Changing a nanobody's contacts with Cmr5: worked examples

The surface in question lies mostly on the helices of Cmr5 from Paenibacillus aquistagni, a small protein of the type III-B CRISPR machinery. One stretch offers Lys10, Val11, Gln14, Gln18, Glu21 and Glu26; another offers Pro61, Leu64, Arg65, Glu68, Asp69 and Gln72. It is a mixed surface, with oily patches set among acids, bases and amides.

Target sequence: MKSIDHHYAKVAYQCVMQQSEATGSEAESYGRLCHKFPSMVMLNGLRLTATYFYSNHKEDPAYLRYLEDMGQALNFAEWNNIPDAEYRHLSRNALQASIWFKRYAEAILHVNAEQISLYKEGAQK

The binder is a nanobody, numbered sequentially along the chain shown, so the numbers are not those of a standard antibody scheme.

Starting binder sequence: QVQLQESGGGLVQAGGSLRLSCAASGSTISGNKTTWYRQAPGKQREWVATMTRKGKGYYASSVEGRFTLSRDNAKNTVYLQMNSLKPEDTAVYYCNLLTDEGSYWGQGTQVTVSS

Modelled complex:
Amino acid sequence: MKSIDHHYAKVAYQCVMQQSEATGSEAESYGRLCHKFPSMVMLNGLRLTATYFYSNHKEDPAYLRYLEDMGQALNFAEWNNIPDAEYRHLSRNALQASIWFKRYAEAILHVNAEQISLYKEGAQK
Amino acid sequence: QVQLQESGGGLVQAGGSLRLSCAASGSTISGNKTTWYRQAPGKQREWVATMTRKGKGYYASSVEGRFTLSRDNAKNTVYLQMNSLKPEDTAVYYCNLLTDEGSYWGQGTQVTVSS
């Protein structure tokens, strides 16, 4: 437990620090996804969340950057094809790792938590 | 079409060194993120090192201080210098290029470190 948290914290720090070197709009977009991801996993599950992130990368590259960075923390790369046997453990680990990404988005990117509403996302379609 | 070719793997004794290369075509290394992963038989793929879009290197704890990233933009190639190799470093090493258009992988290069 303690050593896996140190791994997540180290990877999240490095990934988020990379985004601090980007333009303000790129960093803000990535930071907002750091807040959005754990909320979406809690609400919709990992598989739907990962599919949503993957399918939106053409509109905003931050979605794929976040997924690839999360994969770095989890040693996982196939977001389009999450094995059923690993799903529960991967979902728990993704939530755990995402807390570090969220903390560093606030501390390093200065992107505050934004409340994500299912009604607002649906209306924005 | 983006293609990546890893090279530089081989057999080396513990304590030895190797330099891996990841050469890209169809996209540039400069301005994109390049990551090395490795996978030993029967084990999960493991993050090794990342070259940021601006050329800064980050390393997993297990290799920090022993492995060093560099790049040659004219050759469109990222290098992983691996020093003080240990048997635990034995794996197929994969290069990943992350662009705004997608995520691309090479076929890997085998590194074997004998005791």

In the starting model, binder Lys33 in CDR1 forms a salt bridge with target Asp69. From CDR2, Arg53 pairs with Glu26, while Thr52 and Tyr58 rest against Gln18 and Gln14. From CDR3, Leu98 covers Leu64, Arg65 and Glu68, and Asp100 pairs with Arg65. Structures and outcomes alike are computed; no experiment has tested any of them.

Each mutant is compared with the current lead, which is the best design so far.

1. Does Thr52 to Ser with Tyr58 to Trp, both in CDR2, cost us anything in binding to the target? Prediction: No, it gains binding, and by a large margin; both changes are carried forward. Ser52 still rests against the target's Gln18 and adds a hydrogen bond to Glu21. Trp58 keeps Tyr58's contact with Gln14 and reaches Met17 and Gln18 as well. The binder's Glu101 also gains a backbone hydrogen bond to His57. The wider ring system probably helps cover more surface, but the two changes cannot be credited separately.

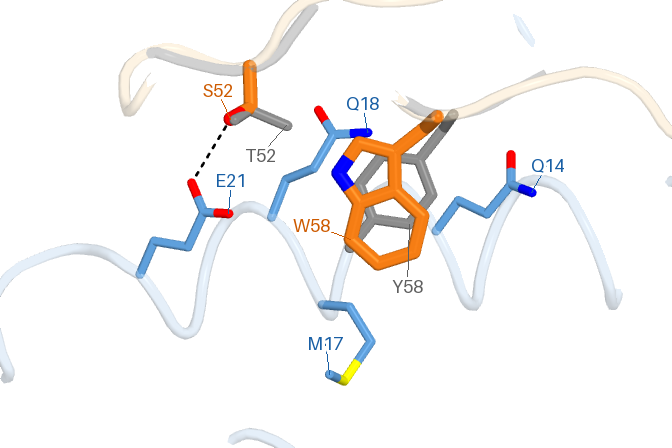
Close-up of Tyr58 to Trp and Thr52 to Ser near target Gln14, Met17, Gln18 and Glu21, with old side chains gray, new ones orange and target residues blue. The close-ups each come from a single predicted structure, whose polar contacts are dashed; the description keeps to bonds found in a majority of the models.

2. Is the Leu98 to Val variant, in CDR3, a stronger binder? Prediction: No, it's a weaker binder, so Leu98 stays. Leu98 lies against the target's Leu64, Arg65 and Glu68; Val98 keeps Leu64 and Glu68 but loses Arg65. Val is shorter, which plausibly explains the lost contact. Whether that loss accounts for the weaker prediction is not settled by the contacts.

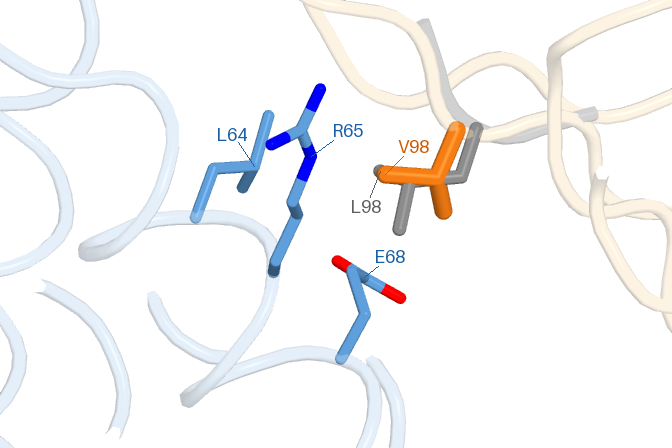
Close-up of Leu98 to Val with target Leu64, Arg65 and Glu68.

3. Pick the right word for the binding of the variant with Lys56 to Arg in CDR2 and Leu98 to Ile and Gly102 to Ser in CDR3: stronger or weaker? Prediction: Weaker, by a wide margin; the current lead is unchanged. Before the changes, Leu98 covers Leu64, Arg65 and Glu68, while Lys56 and Gly102 only graze the target's Glu21 and Leu64. Afterwards the model cannot place the binder dependably, so there are no new contacts to read. Ser adds a side chain where Gly has none, which may matter, but the three changes cannot be separated.

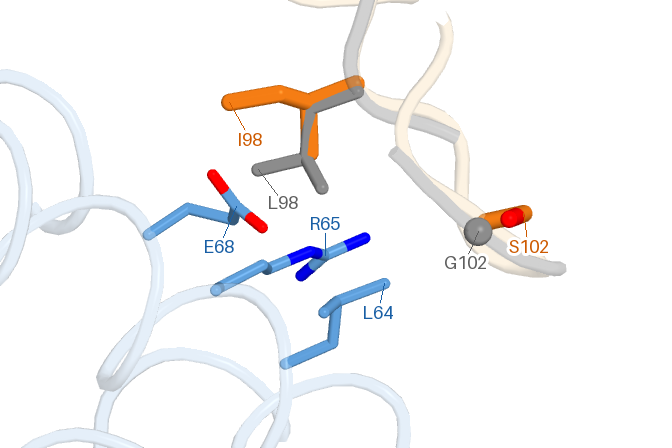
Close-up of Leu98 to Ile and Gly102 to Ser with target Leu64, Arg65 and Glu68.

4. Does Asn32 to His in CDR1, with Ser52 to Thr and Trp58 to Asn in CDR2, cost us anything in binding to the target? Prediction: Yes, binding is lost, and none of the three is kept. Thr52 still touches the target's Gln18 but lacks Ser52's hydrogen bond to Glu21. Asn58 keeps Gln14 and gives up Met17 and Gln18. Residue 32 has no steady contact either way. New hydrogen bonds from Lys33 to Gln72 and from the backbone of Tyr59 to Lys10 do not make up the difference. The smaller Asn side chain probably covers less surface, though its share of the loss is unknown.

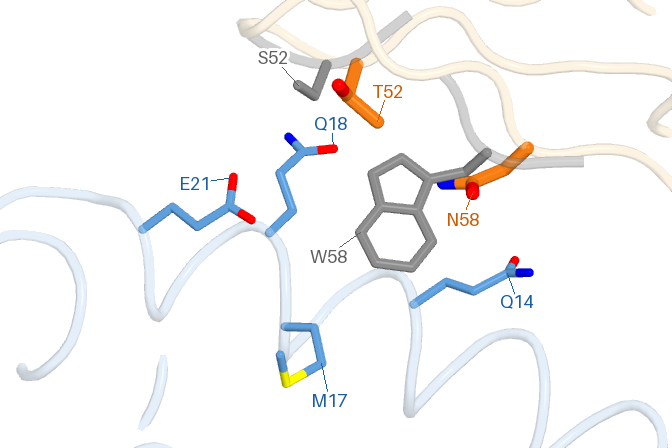
Close-up of Trp58 to Asn and Ser52 to Thr with target Gln14, Met17, Gln18 and Glu21.

5. Is the Tyr59 to Met variant, in CDR2, a stronger binder? Prediction: No, it's a weaker binder, and Tyr59 stays. Both side chains only brush the target's Lys10 and Gln14. The change swaps a polar aromatic ring for a flexible, oily chain, yet the contacts hardly differ and do not explain the result.

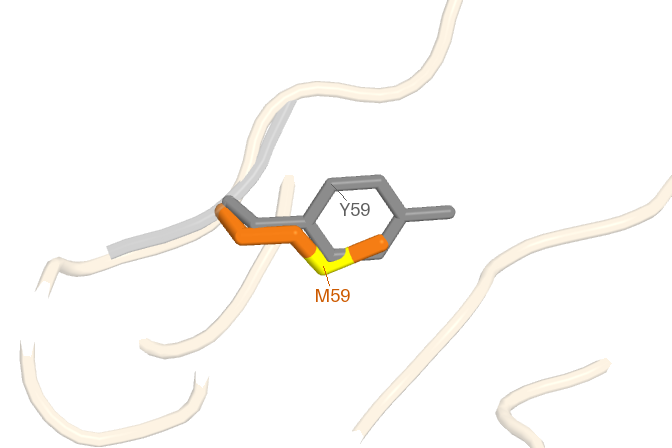
Close-up of Tyr59 to Met, with no target residue close enough to be drawn.

6. Pick the right word for the binding of the variant with Thr50 to Asn and Tyr59 to Met in CDR2 and Glu101 to Asp in CDR3: stronger or weaker? Prediction: Stronger, and all three changes enter the current lead. Thr50 only grazes the target's Gln18 and Gln72, whereas Asn50 hydrogen-bonds to Gln18. The backbone at Met59 now hydrogen-bonds to Gln14. At 101, the earlier backbone bond to His57 fades to a light touch. Elsewhere, Lys33 gains a hydrogen bond to Gln72 and Arg53 gains one to Gln19. An amide facing an amide is a plausible help at position 50, but the trio shares the credit.

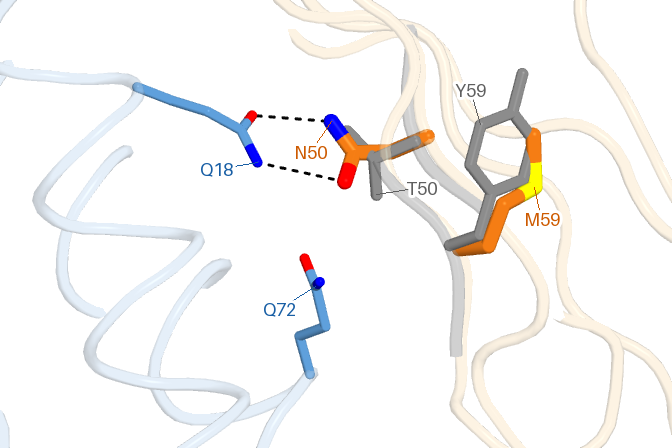
Close-up of Thr50 to Asn and Tyr59 to Met with target Gln18 and Gln72.

7. Does Lys54 to His with Trp58 to Ser in CDR2, plus Leu98 to Arg in CDR3, cost us anything in binding to the target? Prediction: Yes, much of the binding is lost; the current lead stands. The old residues contact Glu21 (Lys54), Gln14, Met17 and Gln18 (Trp58), and Leu64, Arg65 and Glu68 (Leu98). The new ones have no reliable placement. Arg98 would bring a positive charge towards the target's Arg65, a likely handicap, but no single change can be blamed.

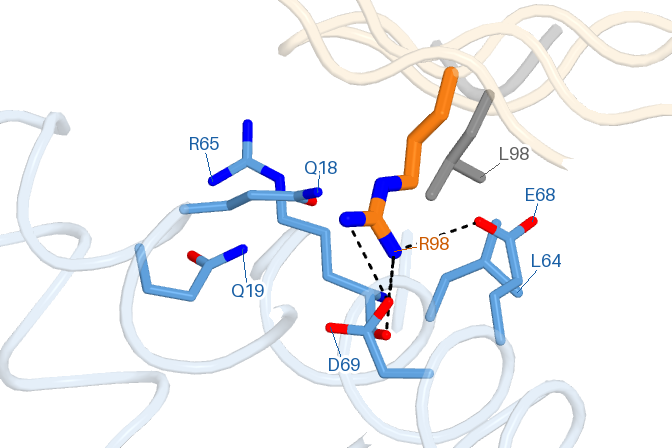
Close-up of Leu98 to Arg with target Gln18, Gln19, Leu64, Arg65, Glu68 and Asp69.

8. Is the variant with Met59 to His in CDR2, and Leu98 to Glu and Asp100 to Tyr in CDR3, a stronger binder? Prediction: No, it's a far weaker binder, and nothing is carried forward. Glu98 does form a salt bridge with the target's Arg65, but it also sits near Glu68, a like charge, and loses Leu64. Tyr100 only skims Glu26, Pro61 and Arg65, where Asp100 had paired with Arg65. His59 loses the backbone bond to Gln14, and Trp47 in the framework loses contacts with Val11 and Asn75. Moving the acid from 100 to 98 probably trades a clean charge pair for a conflicted one, though the changes act together.

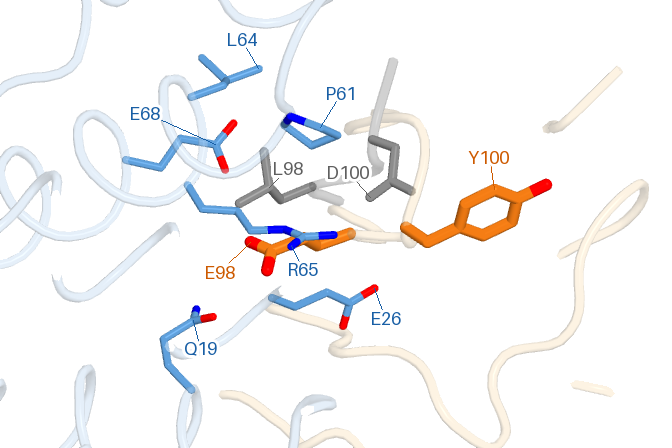
Close-up of Leu98 to Glu and Asp100 to Tyr with target Gln19, Glu26, Pro61, Leu64, Arg65 and Glu68.

9. Pick the right word for the Trp58 to Ala variant's binding, in CDR2: stronger or weaker? Prediction: Neither; about equal. Trp58 stays in the current lead. Ala58 keeps contact with the target's Gln14 but loses Met17 and Gln18. Meanwhile Asn50 gains a hydrogen bond to Gln72, and Lys56 gains a backbone bond to Gln18 and contact with Glu21. These gains may offset the smaller side chain.

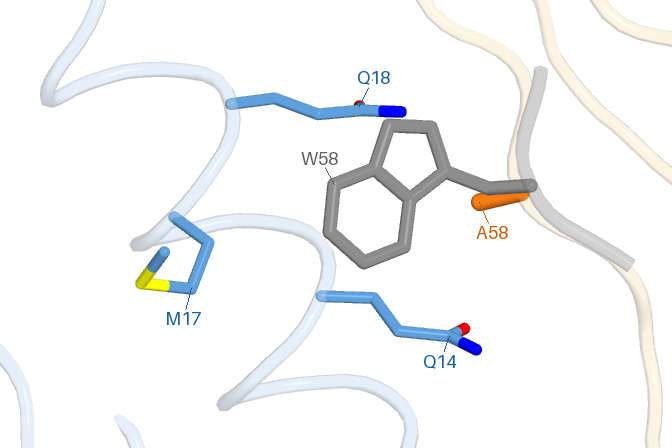
Close-up of Trp58 to Ala with target Gln14, Met17 and Gln18.

10. Does Ser52 to Lys with Lys56 to Tyr, both in CDR2, cost us anything in binding to the target? Prediction: Yes, a great deal of binding is lost, and both changes are dropped. Ser52 touches the target's Gln18 and hydrogen-bonds to Glu21, while Lys56 only grazes Glu21. The mutant has no trustworthy pose. Lys52 could in principle attract Glu21, so charge alone does not predict this result; its greater length may be the trouble, but the pair is not resolved.

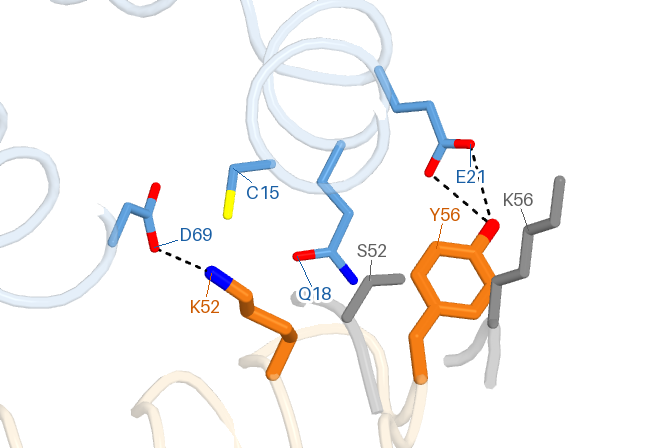
Close-up of Ser52 to Lys and Lys56 to Tyr with target Cys15, Gln18, Glu21 and Asp69.

11. Is the Ser103 to Thr variant, in CDR3, a stronger binder? Prediction: No, it binds about as well, and Ser103 stays. Ser103 hydrogen-bonds to the target's Glu68; Thr103 rests against the same residue without that bond. Thr's extra methyl group may compensate through contact.

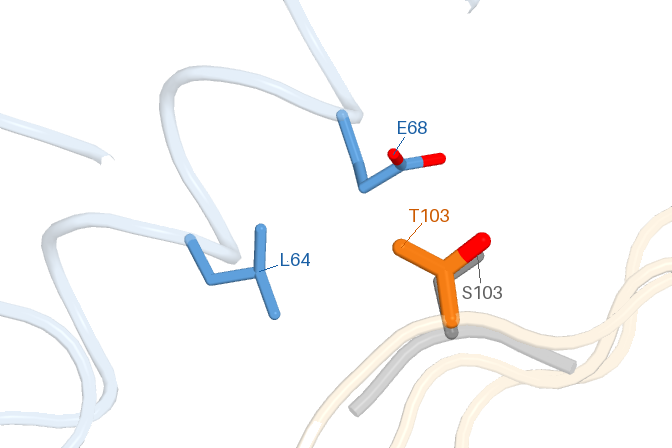
Close-up of Ser103 to Thr with target Leu64 and Glu68.

12. Pick the right word for the Asp100 to Gly variant's binding, in CDR3: stronger or weaker? Prediction: Weaker, so Asp100 stays. Asp100 contacts the target's Pro61 and forms a salt bridge with Arg65. Gly100 merely skims His57 and Pro61. With no side chain, Gly cannot supply the negative charge, which is the likely reason.

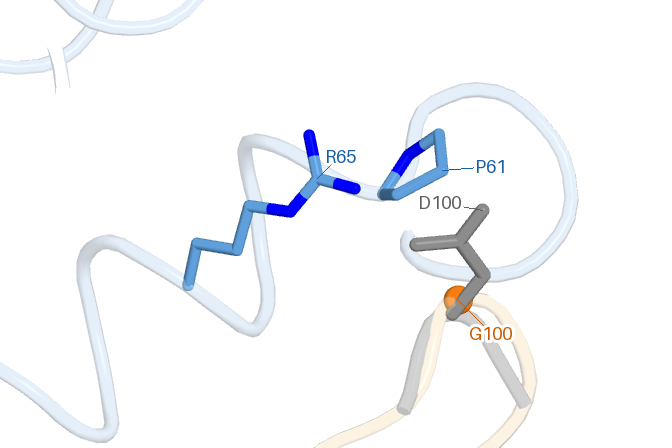
Close-up of Asp100 to Gly with target Pro61 and Arg65.

13. Does Leu98 to Val, in CDR3, cost us anything in binding to the target, now that the lead carries Asn50, Met59 and Asp101? Prediction: No, it gains binding, and Val98 enters the current lead. Again Val98 keeps the target's Leu64 and Glu68 and drops Arg65, just as in the second example, where the result is the opposite. The difference presumably lies in the altered surroundings, but the contacts do not show how.

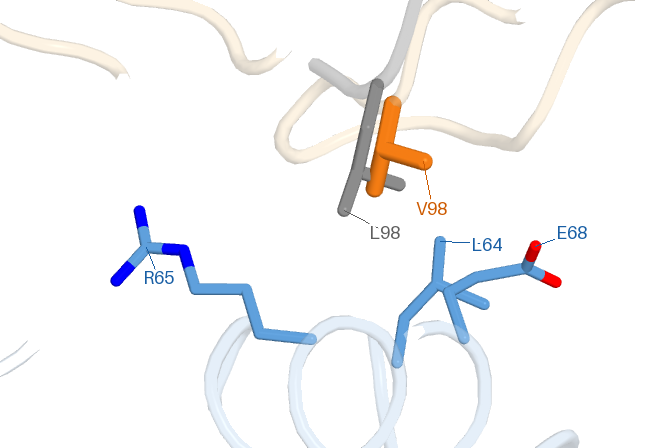
Close-up of Leu98 to Val with target Leu64, Arg65 and Glu68.

14. Is the variant with Trp58 to Thr in CDR2 and Asp100 to Met in CDR3 a stronger binder? Prediction: No, it's a far weaker binder, and the lead is unchanged. Trp58 covers the target's Gln14, Met17 and Gln18, and Asp100 pairs with Arg65; the mutant has no dependable pose. Uncharged Met cannot replace that salt bridge, a likely part of the loss, though Thr58 may contribute.

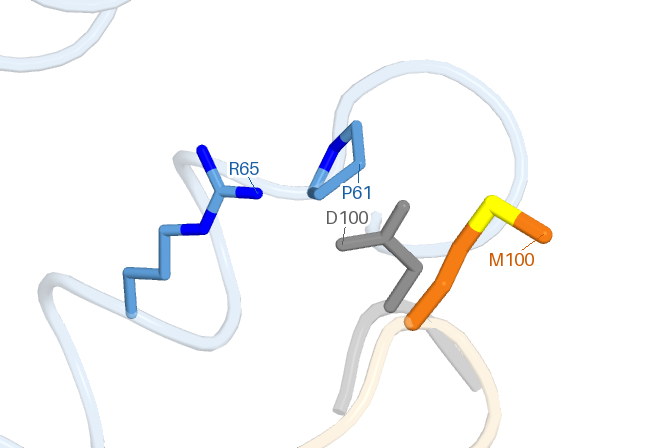
Close-up of Asp100 to Met with target Pro61 and Arg65, the variant laid onto the earlier design's pose.

15. Pick the right word for the Asn50 to His variant's binding, in CDR2: stronger or weaker? Prediction: Weaker, by a wide margin; Asn50 stays. Asn50 hydrogen-bonds to the target's Gln18, and the mutant's position cannot be modelled with confidence. His is polar too, so its bulkier ring is a plausible culprit.

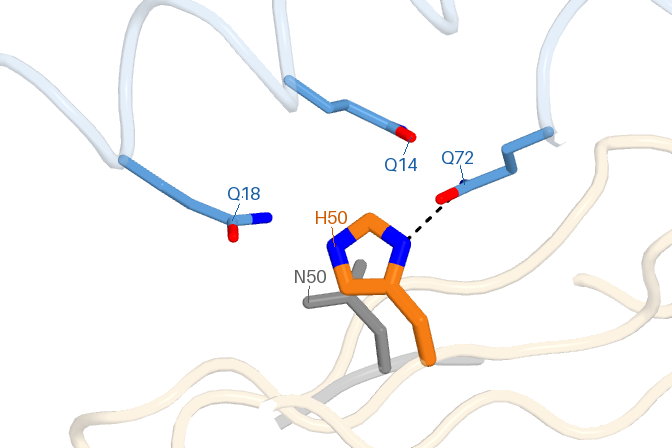
Close-up of Asn50 to His with target Gln14, Gln18 and Gln72.

16. Does Asp101 to Glu, in CDR3, cost us anything in binding to the target? Prediction: No cost; binding holds, and Asp101 stays. Either residue hydrogen-bonds to the target's His57 through its backbone. Both side chains are acidic, so the extra length probably matters little.

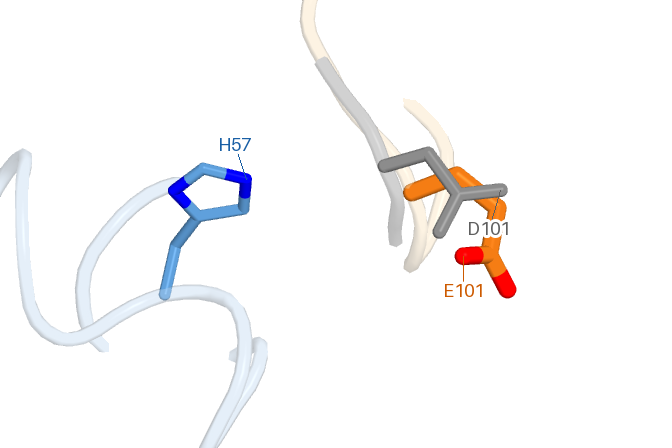
Close-up of Asp101 to Glu with target His57.

17. Is the variant with Lys33 to His in CDR1, and Lys54 to Arg and Trp58 to Gln in CDR2, a stronger binder? Prediction: No, it's a far weaker binder, and all three changes are dropped. Lys33 pairs with the target's Asp69 and hydrogen-bonds to Gln72, Lys54 contacts Glu21, and Trp58 covers Gln14, Met17 and Gln18. None of the replacements can be placed reliably. His usually carries less positive charge than Lys, which may weaken the pairing with Asp69, but the changes are not isolated.

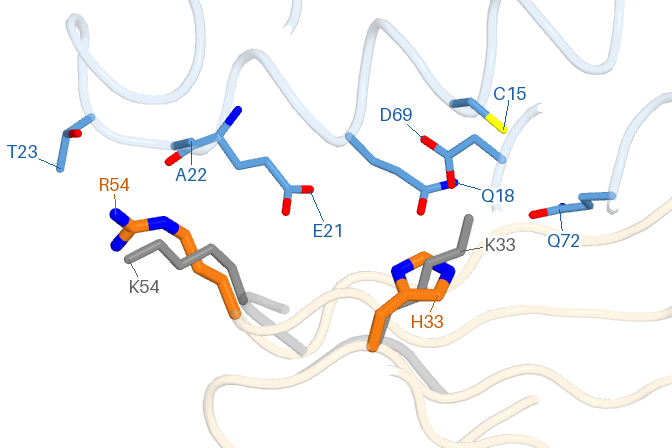
Close-up of Lys33 to His and Lys54 to Arg with target Cys15, Gln18, Glu21, Ala22, Thr23, Asp69 and Gln72, the variant laid onto the earlier design's pose.

18. Pick the right word for the binding of the variant with Lys33 to Tyr and Thr35 to Tyr in CDR1 and Ser52 to Gly in CDR2: stronger or weaker? Prediction: Weaker, again by a large margin; the lead stands. The changes remove Lys33's charge beside the target's Asp69 and Ser52's hydrogen-bonding side chain near Glu21, and enlarge Thr35, which only grazes Gln72. No confident placement remains. The missing charge is a reasonable suspect, not a proven one.

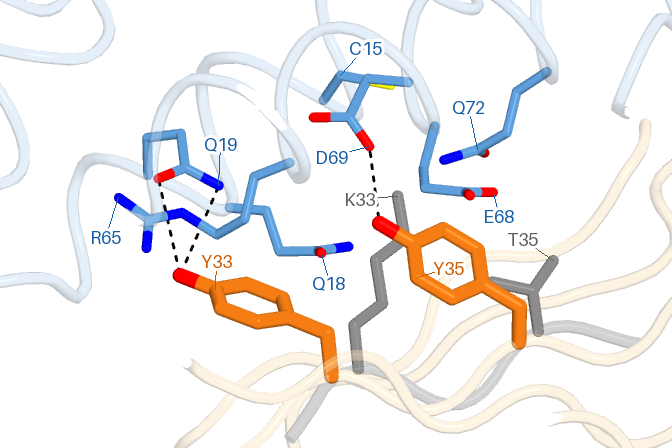
Close-up of Lys33 to Tyr and Thr35 to Tyr with target Cys15, Gln18, Gln19, Arg65, Glu68, Asp69 and Gln72.

19. Does Lys33 to Gly, in CDR1, cost us anything in binding to the target? Prediction: Yes, much of the binding is lost, and Lys33 stays. This change stands alone: it removes the salt bridge with the target's Asp69 and the hydrogen bond to Gln72, and the pose is no longer dependable. Gly offers no charge to meet Asp69, the likeliest reason.

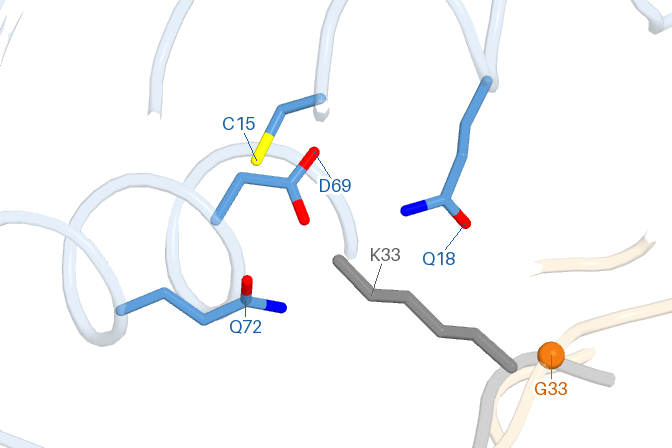
Close-up of Lys33 to Gly with target Cys15, Gln18, Asp69 and Gln72.

The best design overall is the mutant from example 13, predicted to bind far more strongly than the starting binder. It carries Asn50, Ser52, Trp58, Met59, Val98 and Asp101.

Final binder sequence: QVQLQESGGGLVQAGGSLRLSCAASGSTISGNKTTWYRQAPGKQREWVANMSRKGKGWMASSVEGRFTLSRDNAKNTVYLQMNSLKPEDTAVYYCNLVTDDGSYWGQGTQVTVSS

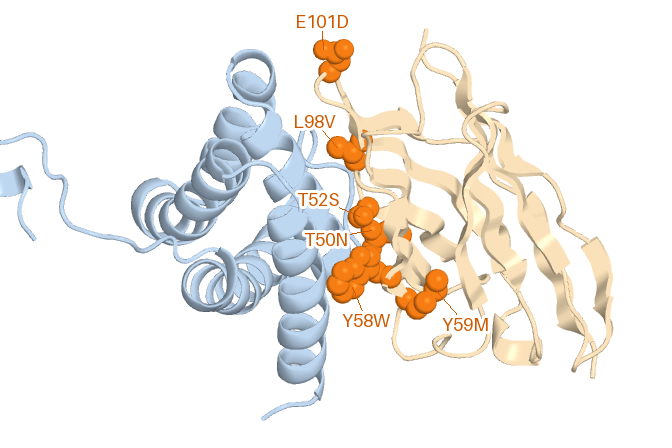
The whole final complex, with the target pale blue, the binder pale orange and the side chains that differ from the start shown as orange spheres.

What does this target want from a binder? The predictions favor matched charges first: a Lys at 33 facing Asp69 and an Asp at 100 facing Arg65. Each loses predicted binding when changed alone to Gly. At 50 they favor Asn over His, although Asn's own gain arrives with two other changes. At 52 they favor a small Ser; Thr, Lys and Gly all appear in weaker mutants, but always with other changes.

At 98 an oily side chain suits the patch by Leu64, with Leu or Val preferred according to the surroundings; Arg and Glu appear only in much weaker combinations. At 58 Trp arrives with a large gain, yet Ala holds about level later, so a broad ring is useful but not proven essential. Met59 is unfavorable alone and acceptable in company. Asp or Glu serves at 101, and Ser or Thr at 103. Above all, avoid stripping the charge from 33 or 100, and be wary of changing several contact residues at once.